Interviewer: The target is a cyclophilin-like domain-containing protein.

Target sequence: MELRLTIGDTVLTGSLVDNTTSHDFRALLPLTVTLRDYEETEKVCDLPRRLSTDDASTGLNPEVGDITYYAPWGNLAIFYRDFDYASGLVKLGHIDSGIRLFENATEEFTVTIDLVDEPTS

Starting nanobody sequence: QVQLVESGGGLVQAGGSLRLSCAASGFTDSLIAMAWFRRAPGKEREFVAAINLIDDFTFYTDSVKGRFTISRDHAKNTVSLQMNSLRPEDTAVYYCATSTGGIRYDYWGQGTRVTVSA

Structure prediction before any mutation:
């Protein structure tokens, strides 16, 4: 399942993994959010609702490019640096290329996230 | 600029209960959640439970689900951890922690010791 992330004139591509939480995230798309930097490690934003974590893992070690959901806060987190193990973190997908744009952004910015393939049923 | 003070630790027998409290003071307006971590002898600090200060959503590590309950007192700016059915492996120093947004916890208390005897 391919994602498209649009930031101004720039388009990045990524993918969703196959789990309950990522499927629930897909149901929010298309989604426009404002990302803000957190501690020079990840970009974060709120989501319009919490995602299902019925079969979620208890956590993971985030890697560069990972698109994740942090269950305790109910927010989206996109990593541009690796981080230590975090309980409650669920992988949703991954950005294929262009993650350096996130690392270089020092101010908040708007991203539109949508599916490249648009299945209606 | 945020200070966290834990209390309520002590010695308790296995199967018993204990209630920890964490009081937050200082510039608390930007806090979005408070959490409990613990560090057992010879182990690294591990996540225990968190409560979202905006919507009261709670999250627990698997080993404490059904036994521990995190809650907060909206009037007193405090968070509590009710620990039931305690086991010797719950023996640790318990730390209160808080965050302003990411998965990293910015402010930490000094910790309160919990000892669970067989």
């Amino acid at each position: 399942m391919e994602l498209r992330l649009t930031i101004g004139d720039t388009v990045l591509t990524g993918s969703l993994v196959d789990n309950t939480t990522s499927h629930d995230f897909r149901a929010l798309l298309p989604l426009t959010v404002t990302l803000r930097d957190y501690e020079e490690t990840e970009k974060v934003c709120d989501l319009p609702r919490r995602l299902s974590t019925d079969d979620a893992s208890t956590g993971l070690n985030p890697e560069v490019g990972d698109i994740t959901y942090y269950a305790p806060w109910g927010n989206l987190a996109i990593f541009y640096r690796d981080f230590d193990y975090a309980s409650g973190l669920v992988k949703l997908g991954h950005i294929d290329s262009g993650i350096r744009l996130f690392e270089n952004a020092t101010e908040e910015f708007t991203v539109t996230i949508d599916l490249v393939d648009e299945p209606t049923s | 600029q945020v200070q966290l003070v834990e209390s309520g630790g002590g010695l308790v027998q296995a199967g018993g209960s204990l209630r920890l409290s964490c009081a937050a003071s200082g510039f608390t307006d930007s806090l979005i959640a408070m959490a409990w971590f613990r560090r057992a002898p010879g182990k690294e600090r591990e996540f225990v439970a968190a409560i979202n200060l905006i919507d009261d959503f709670t999250f627990y590590t698997d080993s404490v689900k059904g036994r521990f309950t995190i809650s907060r007192d909206h009037a007193k700016n405090t968070v509590s951890l009710q620990m039931n059915s305690l086991r010797p492996e719950d023996t640790a120093v318990y730390y209160c922690a808080t965050s302003t947004g990411g998965i990293r916890y910015d402010y930490w208390g000094q910790g309160t010791r919990v000892t669970v005897s067989a």

All structures and binding changes here are computed predictions, not laboratory measurements.

The first round changes binder isoleucine 32 to tyrosine and isoleucine 103 to valine. Is predicted binding better or worse?

Designer: Better, so both substitutions are carried forward. In CDR1, Tyr32 rests against target Trp73, as isoleucine did. In CDR3, Val103 keeps the hydrophobic contacts with target Tyr70, Phe79, Phe83 and Leu89 and adds Ala86, though a backbone hydrogen bond to target Glu42 drops out. Binder Arg104 also gains a hydrogen bond to target Thr41. Neither substitution can take the credit alone.

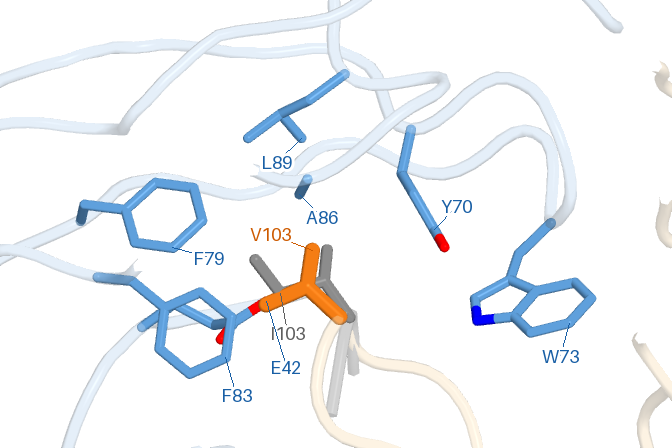
Binder isoleucine 103 to valine, with the old side chain gray, the new one orange, and target residues including Tyr70, Phe79, Phe83 and Leu89 blue. Each close-up shows one of several predicted models, with close polar atoms joined by dashes; the description keeps to bonds found in a majority of the models.

Interviewer: In which direction does binder alanine 33 to glycine push binding?

Designer: Sharply upward in the prediction, and it joins the best design so far. Ala33 pressed against target Trp73, whereas glycine hardly reaches it, and binder Thr100 gains a backbone hydrogen bond to target Tyr38. Removing the methyl group may give the bulky tryptophan room to settle.

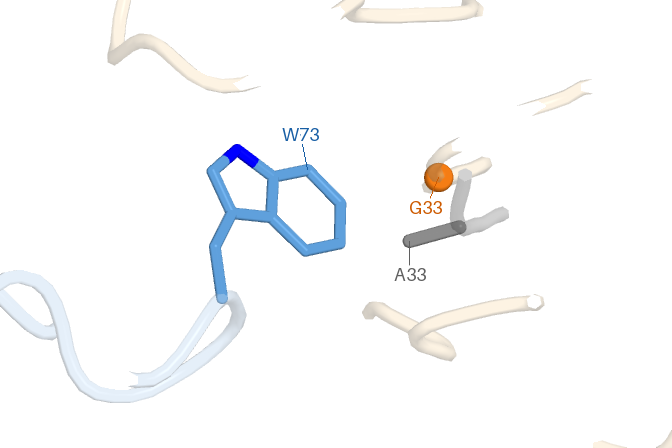
Binder alanine 33 to glycine, beside target Trp73.

Interviewer: With binder phenylalanine 59 to leucine and valine 103 to threonine, should the design keep, gain or lose binding?

Designer: It is expected to lose binding, so neither stays. Phe59 in CDR2 covered target Ala71, Pro72 and Gly88, while leucine reaches only Pro72. Thr103 adds a hydrogen bond to target Glu42 but gives up Ala86 and Leu89. Thinner hydrophobic contact at either site could be responsible.

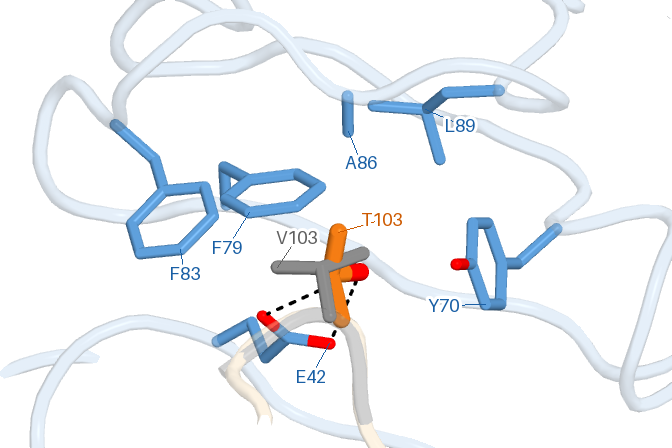
Binder valine 103 to threonine, among target Glu42, Tyr70, Phe79, Phe83, Ala86 and Leu89.

Interviewer: Suppose I'm considering ordering binder alanine 50 to arginine. Is it better or worse than the best design so far?

Designer: Far worse, by prediction. Binder Ala50 sits against target Trp73, and a long, charged side chain probably cannot fit there. The variant has no reliable modelled placement, so I can't describe its contacts.

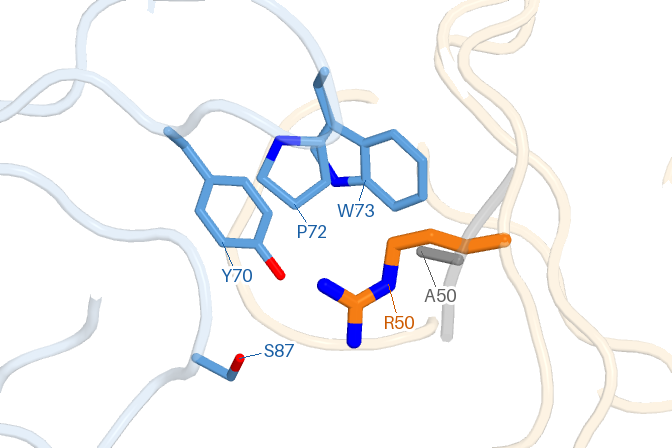
Binder alanine 50 to arginine, with target Tyr70, Pro72, Trp73 and Ser87.

Interviewer: Which way do binder serine 99 to aspartate and arginine 104 to glycine move things?

Designer: Predicted binding goes steeply downward. Asp99 retains serine's hydrogen bonds to target Tyr38 and Trp73, but puts a charge beside those rings. Gly104 keeps the backbone bond to target Tyr38 while losing arginine's contacts with Glu39, Thr41 and Phe83. Either change could be costly.

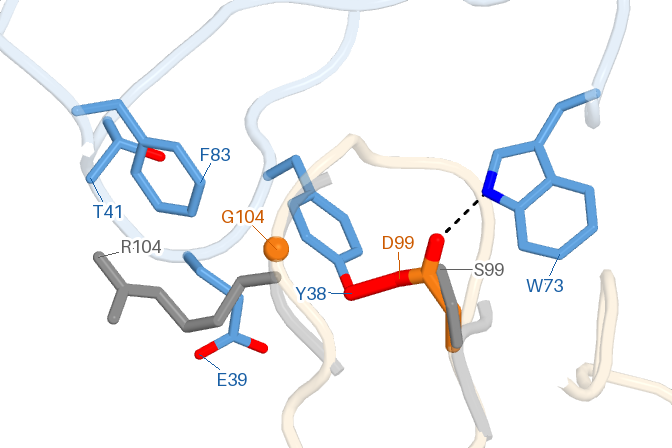
Binder serine 99 to aspartate and arginine 104 to glycine, with target Tyr38, Glu39, Thr41, Trp73 and Phe83.

Interviewer: Is binder glycine 101 to threonine expected to keep, gain or lose binding?

Designer: It is predicted to lose binding. Threonine preserves the backbone hydrogen bond to target Asn75 and adds contact with Tyr38. However, binder Ser99 loses its bond to target Trp73, and binder Thr100 loses those to target Arg36 and Tyr38. Glycine may permit a loop shape that its neighbours need.

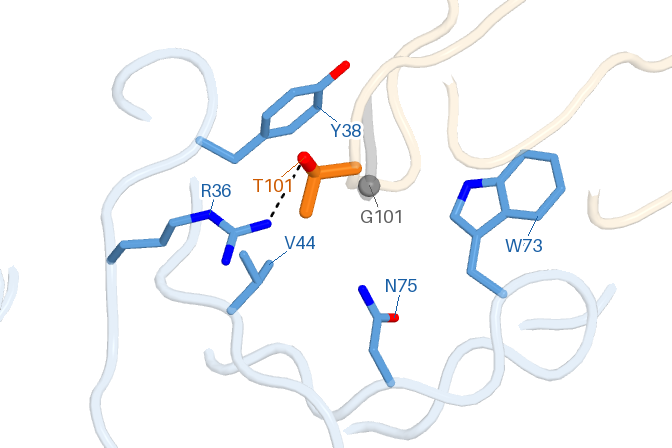
Binder glycine 101 to threonine, near target Arg36, Tyr38, Trp73 and Asn75.

Interviewer: Would binder glycine 101 to phenylalanine with valine 103 to isoleucine be a better or worse choice?

Designer: Worse, as modelled binding drops. Phe101 spreads across target Arg36, Tyr38, Val44, Cys45 and Asp46, yet neighbouring hydrogen bonds to target Trp73 and Arg36 disappear again. Ile103 also loses target Ala86. Touching more of the target does not necessarily help.

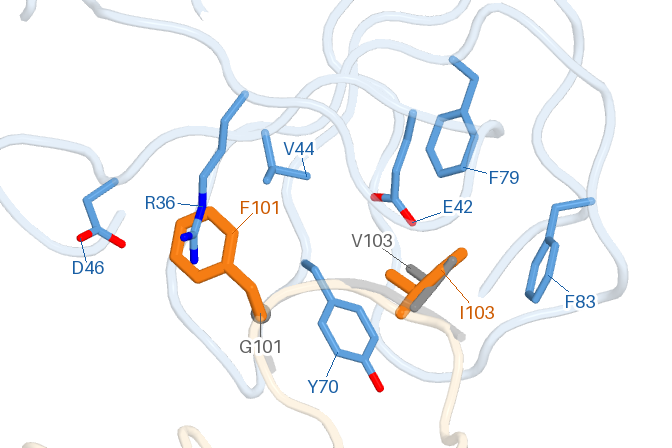
Binder glycine 101 to phenylalanine and valine 103 to isoleucine, with target Arg36, Val44, Asp46, Tyr70, Phe79 and Phe83.

Interviewer: Where do binder isoleucine 54 to arginine and serine 99 to asparagine take binding?

Designer: Upward in the prediction, and both enter the best design so far. Ile54 in CDR2 had no consistent partner, whereas arginine forms a salt bridge with target Asp46. Asn99 keeps the hydrogen bond to target Trp73 and lies against Tyr38 instead of bonding to it. Binder Asn52 also gains a bond to the backbone of target Pro72. The charge pairing is a plausible contributor, but this round doesn't isolate it.

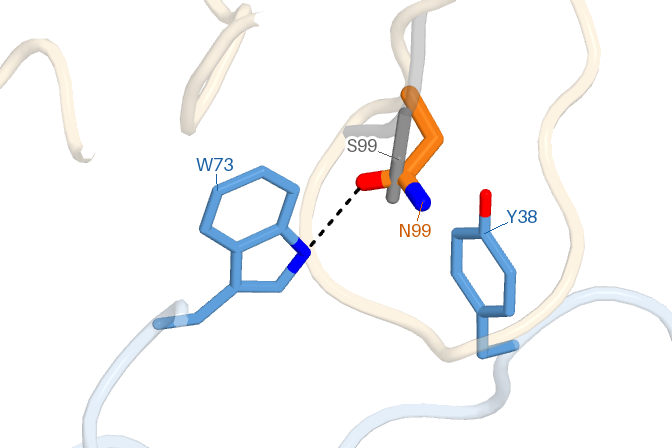
Binder serine 99 to asparagine, beside target Tyr38 and Trp73.

Interviewer: What should I expect from binder phenylalanine 57 to tryptophan with glycine 102 to tyrosine?

Designer: A large predicted loss of binding. Trp57 adds target Thr53 and Ala71 to its contacts with target Arg50 and Pro72. Tyr102 keeps the backbone bond to target Trp73 and reaches Arg36, Val44 and Asn75. Binder Asn52 loses a hydrogen bond and binder Phe59 leaves target Ala71, but the contacts don't readily explain so large a fall.

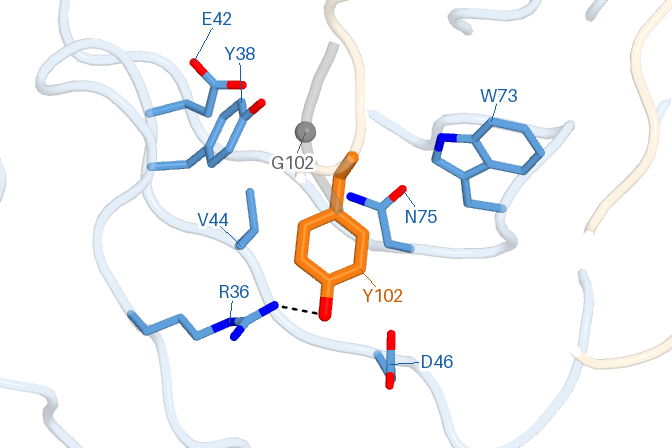
Binder glycine 102 to tyrosine, with target Arg36, Val44, Trp73 and Asn75.

Interviewer: Does binder tyrosine 32 to threonine bind better or worse?

Designer: Neither. It is predicted to be about the same, so Tyr32 stays. Threonine still touches target Trp73 but lacks the hydrogen bond that tyrosine now makes to target Asp46. With other bonds rearranging too, that one appears dispensable.

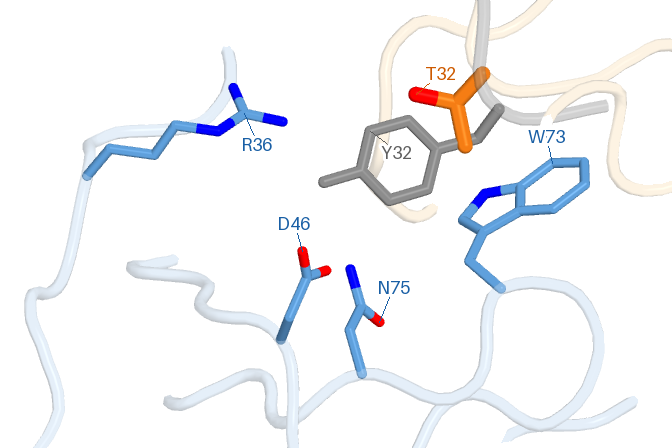
Binder tyrosine 32 to threonine, near target Asp46 and Trp73.

Interviewer: In which direction does binder alanine 50 to valine push it?

Designer: Nowhere. Computed binding stays put, and alanine remains. Valine touches target Pro72 as well as Trp73, while hydrogen bonds elsewhere are both gained and lost. The site seems to accept a slightly larger nonpolar group, though not arginine.

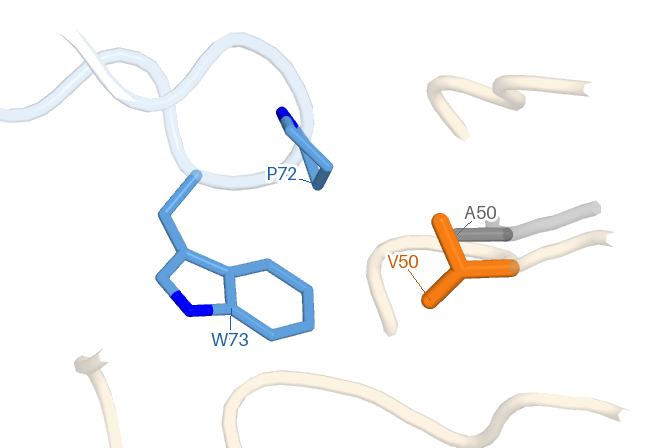
Binder alanine 50 to valine, beside target Pro72 and Trp73.

Interviewer: Does binder methionine 34 to serine keep, gain or lose binding?

Designer: It is expected to keep it, and Met34 is retained. Both residues only graze target Trp73, which probably explains the indifference.

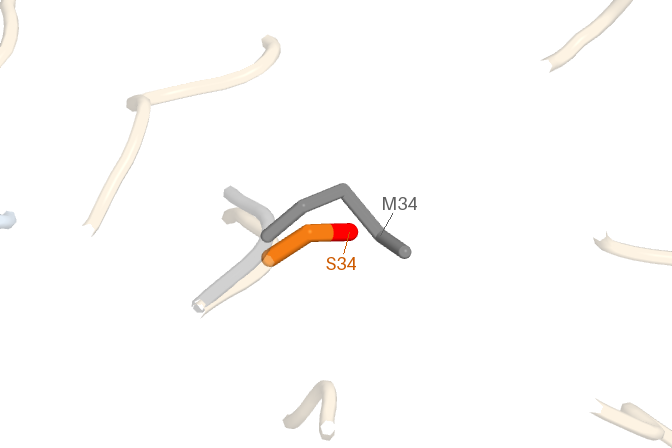
Binder methionine 34 to serine, with no target residue close enough to be drawn.

Interviewer: How does binder asparagine 99 to isoleucine compare with the best design so far?

Designer: Predicted binding is far worse. Isoleucine still touches target Trp73, but loses the hydrogen bond to it and the contact with Tyr38. Backbone bonds from binder Thr100 and Gly101 to target Arg36 and Asn75 also vanish. A small polar residue here may hold this stretch of CDR3 in place.

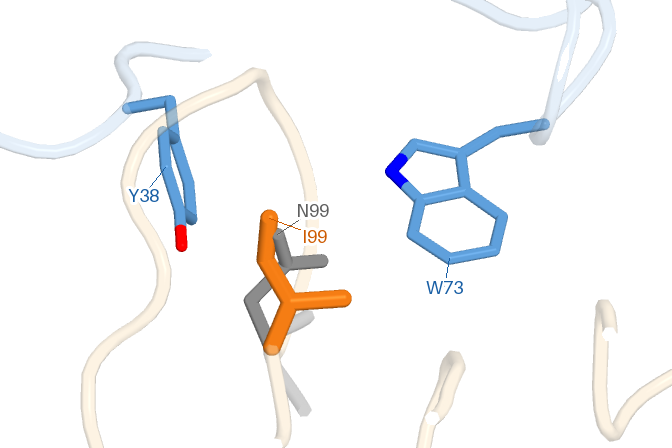
Binder asparagine 99 to isoleucine, beside target Tyr38 and Trp73.

Interviewer: Which way does binder valine 103 to isoleucine move binding on its own?

Designer: It stays about level in the prediction, so valine remains. Both touch target Tyr70, Phe79, Phe83, Ala86 and Leu89. This hydrophobic pocket apparently accommodates either branched side chain.

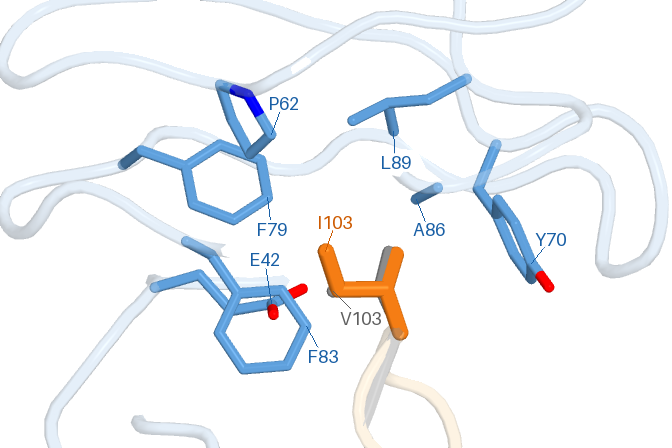
Binder valine 103 to isoleucine, among target Tyr70, Phe79, Phe83, Ala86 and Leu89.

Interviewer: And what is expected when binder glycine 33 to alanine accompanies valine 103 to isoleucine?

Designer: A large loss of predicted binding. Ile103 keeps its pocket contacts and adds target Glu42. Ala33 presses on target Trp73 again, while binder Ala50 loses that ring and binder Phe57 loses target Pro72. Since isoleucine alone was neutral, the methyl group at position 33 is the likely cause, in agreement with the second round.

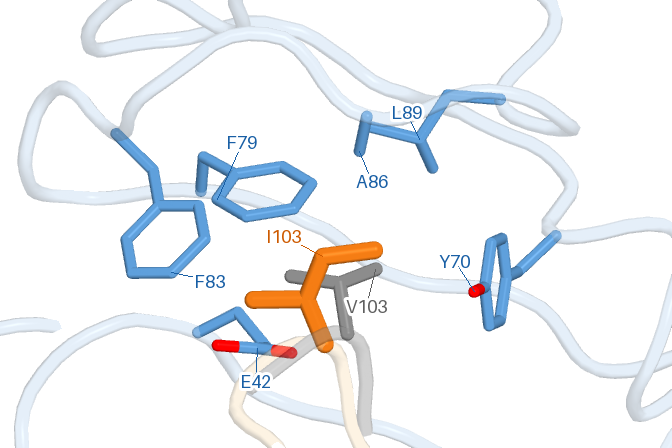
Binder valine 103 to isoleucine, with target Glu42, Tyr70, Phe79, Phe83, Ala86 and Leu89.

Interviewer: Is binder glycine 101 to valine with valine 103 to leucine better or worse?

Designer: Far worse, with modelled binding falling sharply. Val101 adds contacts with target Tyr38 and Val44, but binder Thr100 again loses its bond to target Arg36. Leu103 gains a backbone bond to target Glu42 and loses Ala86. A disturbed loop would fit the other position 101 variants, although leucine may contribute.

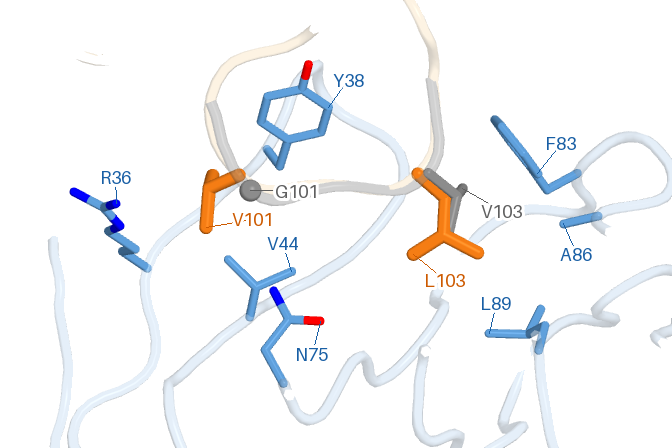
Binder glycine 101 to valine and valine 103 to leucine, with target Arg36, Tyr38, Val44, Phe83, Ala86 and Leu89.

Interviewer: Which design ranks best overall?

Designer: The one from round eight, with Tyr32, Gly33, Arg54, Asn99 and Val103. It is predicted to bind far better than the start.

Its sequence: QVQLVESGGGLVQAGGSLRLSCAASGFTDSLYGMAWFRRAPGKEREFVAAINLRDDFTFYTDSVKGRFTISRDHAKNTVSLQMNSLRPEDTAVYYCATNTGGVRYDYWGQGTRVTVSA

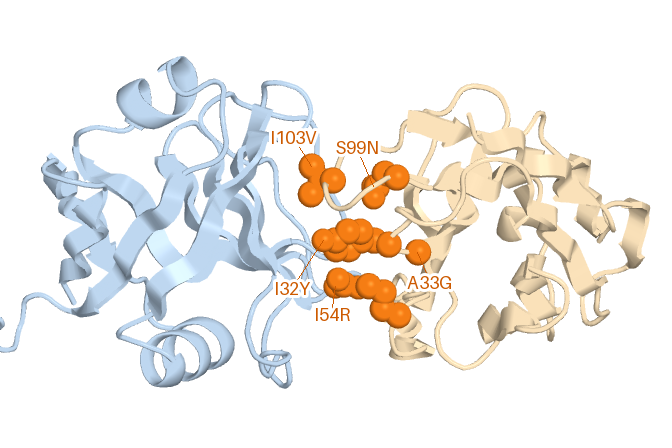
The whole final complex, with the target pale blue, the binder pale orange and the side chains that differ from the start as orange spheres.

Interviewer: What does this target want from a binder?

Designer: The predictions favor surrounding target Trp73 without crowding it. On the binder, that means glycine at 33, alanine or valine at 50, and a small, neutral hydrogen-bonding residue such as asparagine or serine at 99. Position 32 takes tyrosine or threonine. The pocket around target Tyr70, Phe79 and Phe83 suits valine or isoleucine at binder position 103.

The favored design also lays Phe59 over target Pro72 and pairs binder Arg54 and Arg104 with target Asp46 and Glu39, though those positions change only in paired substitutions.

The predictions argue against alanine at binder position 33, arginine at 50 and isoleucine at 99. They also favor keeping glycine at 101 and, less certainly, 102, where every variant with a larger side chain touches more of the target at that position yet ranks lower.